Single-residue changes in a nanobody designed against a Prosthecochloris stress tolerance protein

Target, a NirD/YgiW/YdeI family stress tolerance protein from Prosthecochloris: MKKKIISSGIGIILLTWVVDVNAEYTGPVYTSSDISTVEVVKTMKDDVPVVLRGRVIGQLRDEHYLFHDSSGEIDIEIDRHVWLNVDDVDQDTFVTIYGEVEREKGSVSVEVYRIEVNASGKAGGSQ

Starting binder, a nanobody (VHH) of 113 residues: DVQLQASGGGSVQAGGSLRLSCVASQNISSMLLLGWYRQVPGSQRERVALIIYGVIIYAGSVEGRFTISRDNAKNSIYLQMNNLKPEDSAVYYCRAYTSGVYWGQGTQVTVSS

Co-folded model of the target and the binder:
Amino acid sequence: MKKKIISSGIGIILLTWVVDVNAEYTGPVYTSSDISTVEVVKTMKDDVPVVLRGRVIGQLRDEHYLFHDSSGEIDIEIDRHVWLNVDDVDQDTFVTIYGEVEREKGSVSVEVYRIEVNASGKAGGSQ
Amino acid sequence: DVQLQASGGGSVQAGGSLRLSCVASQNISSMLLLGWYRQVPGSQRERVALIIYGVIIYAGSVEGRFTISRDNAKNSIYLQMNNLKPEDSAVYYCRAYTSGVYWGQGTQVTVSS
């Protein structure tokens, strides 16, 4: 009577299945969570590049708007040409804005370079 | 510290092409902003083309004529400038952001009518 305890199949398989499929990638890793908030942006230095998601809830003055997210509101500057290829945006439209922090004495704002409407903003969907 | 070296400027007739290059002293693949700006004497420096958080953005005056690109292996960004106009004459500067703002030295572009 030869009865071998054959549990080796389980142990061997478990040991050989630890494969680091990312071992060949040595470059930088970006996260899609690089999106900031208004509250955090207000603490940033001048000329810091930022990405924000929220709504443009009103115009404050020529080329200046109030941007709102869950953390607060901030002045944003949007030149006329930034609007040219953007679908209609109103106070209920969710957008992603790309820009830079602008600090002047006693105030902080964001100079906006691009607006993307989030309703069509799946990966690869916006231009 | 990041050092940026811009080159490839020169003189060209209107309708011509030039390609600018900018070589960084550090790896550019993780930089949040890479771009090209230009300045005419007596004016403010203006944005031409950016890669910001991986998104490419052009000034309206150059869209369709200029193309920004990058080569991470060479730590370089490029500006291909086609159908050049006299209004494109300026000193062109490259810029990078990582933990701070860095500027290259300018390269002159002159477009003759």
């Amino acid at each position: 009577m030869k009865k071998k305890i054959i549990s080796s199949g389980i142990g061997i398989i478990l040991l050989t299945w630890v494969v680091d499929v990312n071992a060949e990638y040595t470059g930088p890793v970006y996260t899609s969570s690089d999106i900031s908030t208004v509250e955090v942006v207000k603490t940033m230095k001048d000329d810091v590049p930022v990405v924000l998601r929220g709504r443009v809830i009103g115009q404050l003055r020529d080329e200046h708007y109030l941007f709102h997210d869950s953390s607060g509101e901030i002045d944003i500057e949007i030149d006329r040409h930034v609007w040219l290829n953007v679908d209609d945006v109103d106070q209920d439209t969710f957008v992603t804005i790309y820009g830079e922090v602008e600090r002047e004495k006693g105030s902080v704002s964001v100079e906006v370079y691009r607006i993307e409407v989030n309703a069509s903003g799946k990966a690869g969907g916006s231009q | 510290d990041v050092q940026l070296q811009a080159s490839g400027g020169g003189s060209v007739q209107a309708g011509g092409s030039l390609r600018l290059s900018c070589v960084a002293s550090q790896n550019i693949s993780s930089m949040l902003l890479l771009g090209w700006y230009r300045q005419v004497p007596g004016s403010q420096r203006e944005r031409v083309a950016l890669i910001i958080y991986g998104v490419i953005i052009y000034a309206g005056s150059v869209e369709g004529r200029f193309t920004i690109s990058r080569d991470n292996a060479k730590n370089s960004i490029y500006l291909q400038m086609n159908n050049l106009k006299p209004e494109d004459s300026a000193v062109y500067y490259c810029r990078a952001y990582t933990s701070g703002v860095y500027w290259g030295q300018g390269t002159q572009v002159t477009v003759s009518s």

The site lay mainly on the target's strands, where Val48, Pro49, Val50, Val51, Tyr98, Gly99 and Tyr113 offered a largely nonpolar surface alongside the charged Asp47, Glu100, Glu111 and Arg114. The target also contributed Tyr30 from a loop and Asp34 from a helix. Numbering is sequential along each chain and follows no antibody scheme. All structures and binding outcomes came from prediction, and none was measured. Each design made one change to the parent, meaning the best design up to that point.

After Tyr97Leu in CDR3, the binder was predicted to hold the target far more loosely than the parent did. The tyrosine had rested against target Val48 and Pro49, whereas the leucine design could not be placed reliably. Leucine is hydrophobic but has no flat ring to lay against a proline, which may explain the loss. Tyr97 was retained.

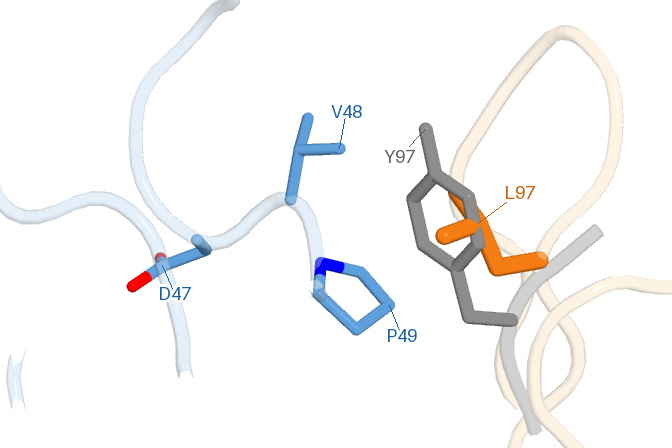
Tyr97Leu near target Asp47, Val48 and Pro49, with the old side chain in gray, the new one in orange and target residues in blue. Dashes in these pictures mark polar contacts in a single prediction; only those that persist from model to model count as bonds in the text.

Predicted affinity for the CDR2 variant Ile57Trp went down, and the change was dropped. Isoleucine had lain against target Tyr113 and Arg114. With tryptophan the binding mode was uncertain, possibly because the large indole did not fit the space beside those side chains.

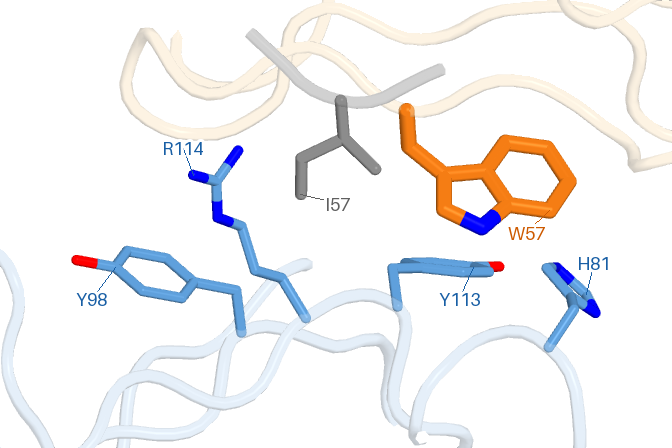
Ile57Trp with target His81, Tyr98, Tyr113 and Arg114.

Tyr97Pro, in CDR3, was expected to worsen binding greatly and was not kept. It removed the ring that had covered target Val48 and Pro49, and no dependable model of the complex emerged. Proline also restricts the backbone, so a distorted loop may have added to the cost.

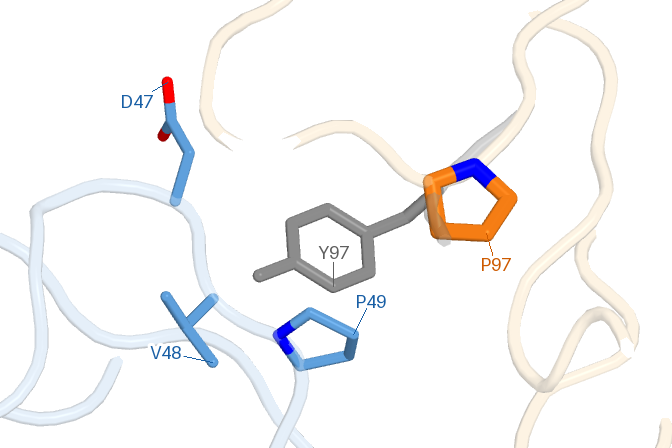
Tyr97Pro laid onto the parent's pose, with target Asp47, Val48 and Pro49.

With Tyr53Val in the binder's CDR2, computed affinity decreased sharply relative to the parent. Tyrosine had touched target Asp34, Pro49, Val50 and Val51 and formed a hydrogen bond to the Pro49 backbone. Valine was probably too short to span this patch, although its contacts could not be established. The parent stood.

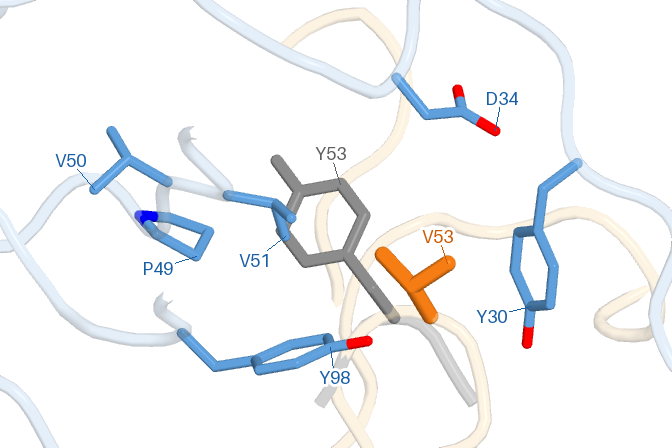
Tyr53Val with target Tyr30, Asp34, Pro49, Val50, Val51 and Tyr98.

After Leu33Val in CDR1, the modelled hold on the target was much looser than the parent's. Leucine had reached target Pro49 and Glu100, while the variant had no well-defined position. Valine is shorter and branches closer to the backbone, so it may have left a gap. Leu33 stayed.

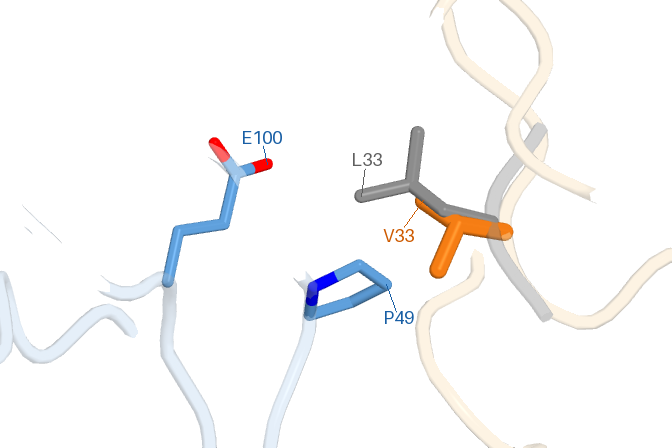
Leu33Val superimposed on the parent's pose, with target Pro49 and Glu100.

Predicted affinity for Ile56Trp, in CDR2, fell, and the design was set aside. Ile56 had engaged target Arg114 through a hydrogen bond from its own backbone, which tryptophan could in principle also make. The variant yielded no trustworthy complex, and the contacts did not explain the decline.

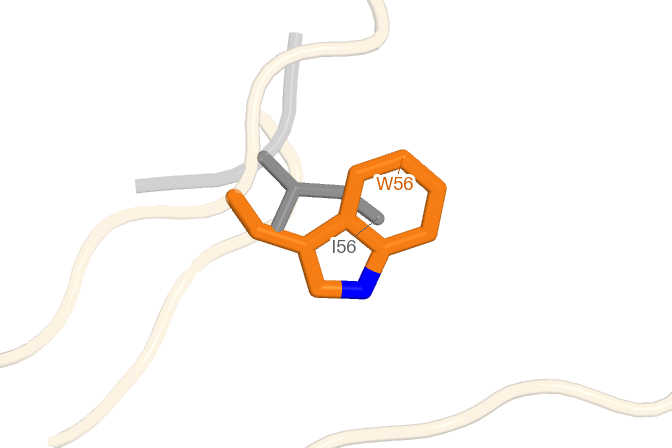
Ile56Trp, with no target residue close enough to be drawn.

The CDR2 change Ile52Thr was predicted to weaken binding severely and was rejected. Isoleucine had sat against target Pro49, Gly99 and Tyr113; where threonine would sit was unclear. Because glycine has no side chain, it can leave room for a partner's hydrophobic group, and the smaller, polar threonine probably filled that room poorly.

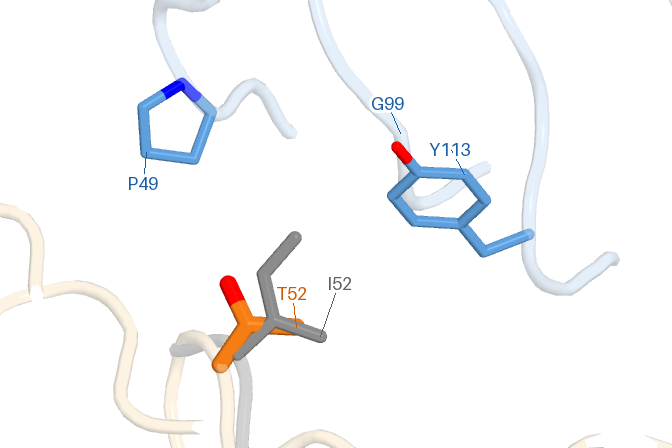
Ile52Thr laid onto the parent's pose, with target Pro49, Gly99 and Tyr113.

With Arg95Asn in the binder's CDR3, expected affinity dropped far below that of the parent. Arginine had formed a salt bridge with target Glu100, and the variant could not be positioned with confidence. Asparagine is short and neutral, so loss of the charge pair was a likely cause. Arg95 was kept.

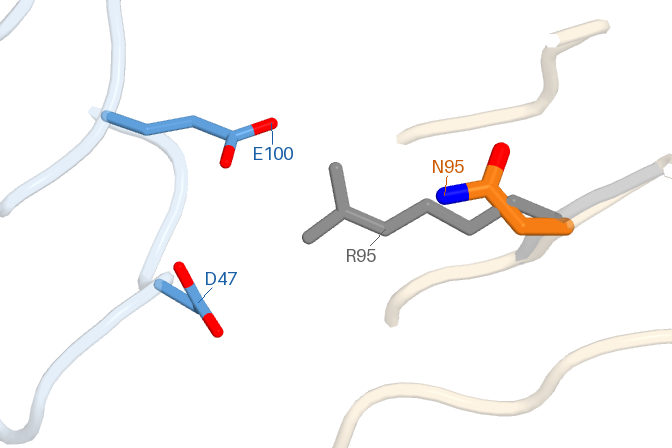
Arg95Asn superimposed on the parent's pose, with target Asp47 and Glu100.

After Val55Ile in CDR2, the binder was predicted to grip the target more loosely than the parent did. Isoleucine preserved valine's contact with target Tyr98 and also reached target Arg114. Elsewhere, binder Tyr37 gained a hydrogen bond to target Glu100, and binder Leu32 lost touch with target Pro49. The extra bulk may have shifted the binder unfavorably, but the contacts alone did not account for the result. The change was discarded.

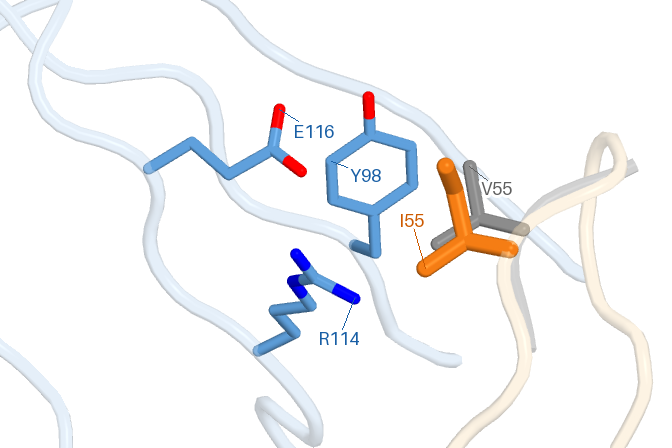
Val55Ile with target Tyr98, Arg114 and Glu116.

Predicted affinity for the CDR2 variant Tyr53Trp went down steeply, leaving the parent in place. Tyrosine's fit against target Asp34 and Pro49 through Val51 gave way to an uncertain arrangement. Taken with the valine result, this suggested a space suited to a single ring, too large for valine and too tight for an indole.

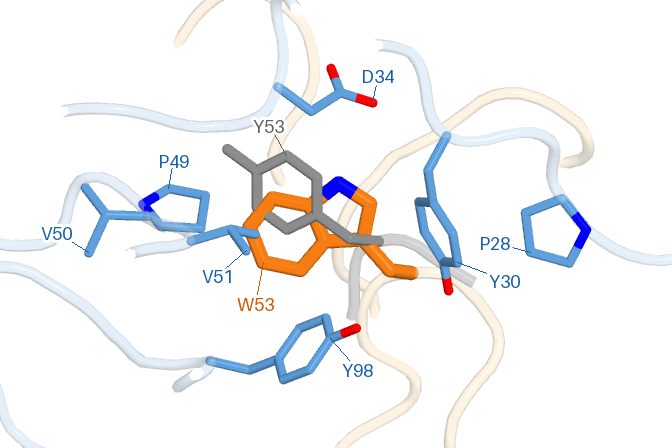
Tyr53Trp with target Pro28, Tyr30, Asp34, Pro49, Val50, Val51 and Tyr98.

Leu32Ser, in CDR1, was expected to improve binding, and this design became the parent. Leucine had leaned on target Pro49, which serine only grazed. Reduced contact did not itself explain the gain. A small polar residue may have suited a partly exposed position, or allowed its neighbors to settle more closely around the proline.

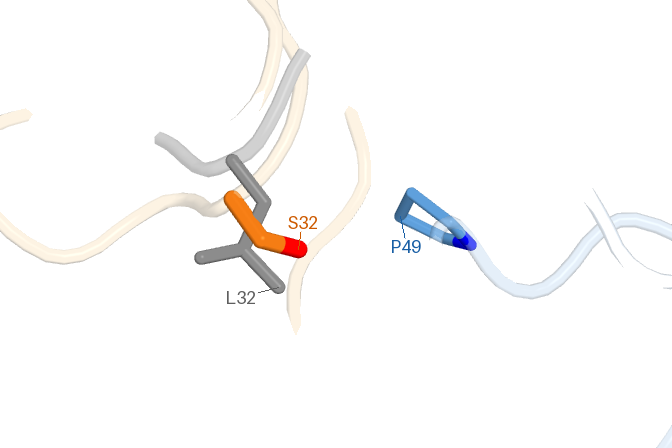
Leu32Ser with target Pro49.

With Leu50Trp in the binder's CDR2, computed affinity decreased greatly relative to the Ser32 parent. Both side chains met target Tyr113, and in the variant the binder's framework residue Arg47 gained a hydrogen bond to that tyrosine. The contacts thus gave no clear reason for the loss, though accommodating the indole may have introduced strain. Leu50 was retained.

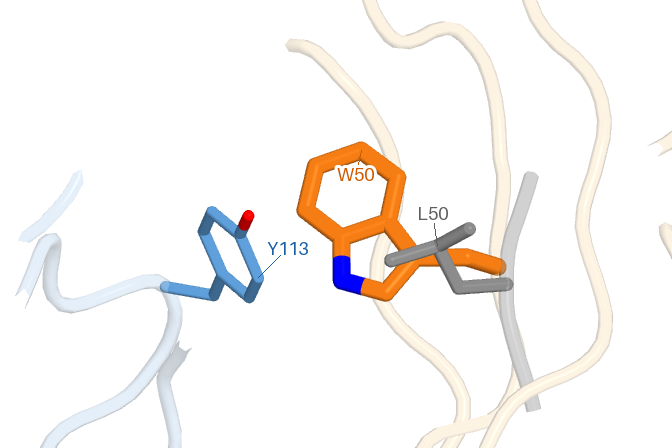
Leu50Trp with target Tyr113.

After Tyr53Phe in CDR2, the binder was predicted to hold the target more tightly than the parent did. Phenylalanine kept the contacts with target Asp34, Pro49, Val50 and Val51 but gave up the hydrogen bond to the Pro49 backbone. That bond may not have repaid the cost of removing the hydroxyl from water. Unlike valine and tryptophan, phenylalanine also preserved the ring's size. The change was carried forward with Leu32Ser.

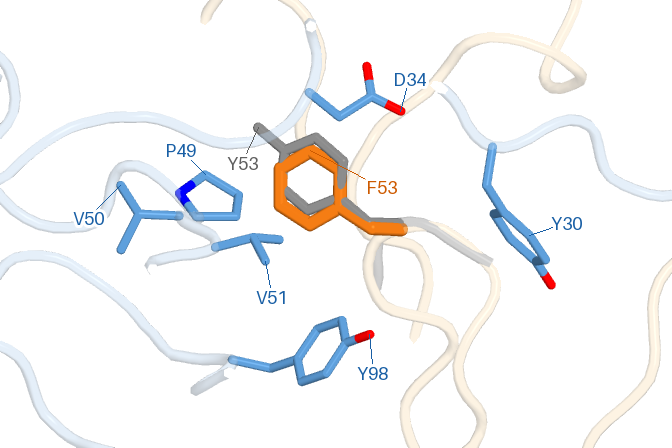
Tyr53Phe with target Tyr30, Asp34, Pro49, Val50, Val51 and Tyr98.

Predicted affinity for Tyr97His, in CDR3, declined, so tyrosine stayed. Histidine still met target Pro49 but no longer reached Val48, while binder Val55 gained contact with target Arg114. The smaller, more polar ring apparently covered only part of the nonpolar patch. Along with leucine and proline, it pointed to a need for a large aromatic face here.

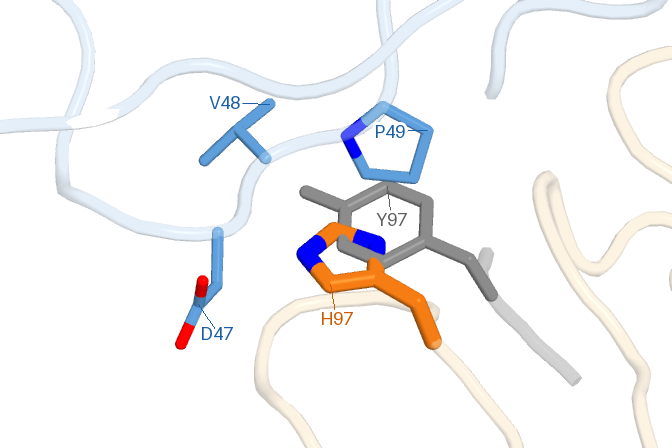
Tyr97His with target Asp47, Val48 and Pro49.

The CDR2 change Gly54Val was expected to worsen binding and was not adopted. Glycine had only brushed target Tyr30, whereas valine pressed against it, and binder Ser32 made fuller contact with target Pro49. These added contacts did not explain the decline. Glycine permits backbone angles that valine tolerates poorly, and the loop may have depended on that freedom.

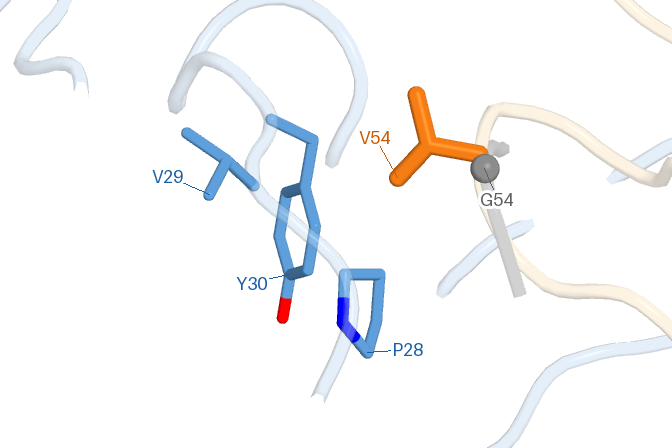
Gly54Val with target Pro28, Val29 and Tyr30.

With Val101Asn in the binder's CDR3, computed affinity increased relative to the parent, and the change was kept. Valine had scarcely reached target Asp47, while asparagine formed a hydrogen bond to its backbone. Binder Val55 also came into contact with target Arg114. The amide probably helped by supplying a polar partner where a hydrophobic group had done little.

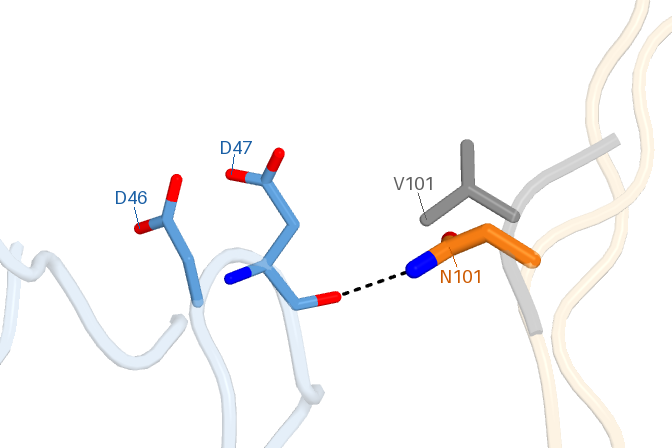
Val101Asn with target Asp46 and Asp47.

The best design overall, Leu32Ser/Tyr53Phe/Val101Asn, was predicted to bind far better than the starting nanobody, and its interface was modelled with confidence.

Final binder: DVQLQASGGGSVQAGGSLRLSCVASQNISSMSLLGWYRQVPGSQRERVALIIFGVIIYAGSVEGRFTISRDNAKNSIYLQMNNLKPEDSAVYYCRAYTSGNYWGQGTQVTVSS

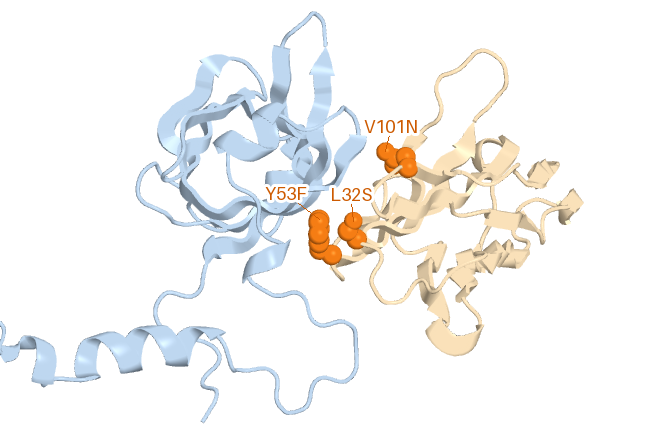
The whole final complex, with the target in pale blue, the binder in pale orange and the side chains changed by Leu32Ser/Tyr53Phe/Val101Asn as orange spheres.

For this target, the predictions favored a closely fitted nonpolar surface around target Pro49, built from binder Leu33, Ile52, Phe53 and Tyr97. Leucine at 33 and isoleucine at 52 fared much better than the smaller residues tried, and tyrosine at 97 outperformed every replacement. Position 53 did best with a plain phenyl ring, which in the final model also reached target Tyr30 and Tyr98. Binder Leu50, Val55 and Ile57 extended this surface over target Tyr98, Tyr113 and Arg114, where aliphatic side chains of modest size were preferred to larger ones.

Around that core, the predictions favored polar groups with defined partners. In the final model, binder Arg95 paired with target Glu100 and, like binder Asn101, hydrogen-bonded to the backbone of target Asp47. The backbone of binder Ile56 bonded to target Arg114, and binder Arg47 formed a salt bridge with target Glu111, although no change tested that pair. Small residues were preferred at binder positions 32 (serine) and 54 (glycine).

The predictions argued against tryptophan at binder positions 50, 53, 56 or 57, against shrinking the core side chains, and against removing the charge at 95. They also gave no support to adding contacts for their own sake, since several designs gained contacts yet lost predicted affinity. What they favored was a side chain whose size and polarity matched its part of the target.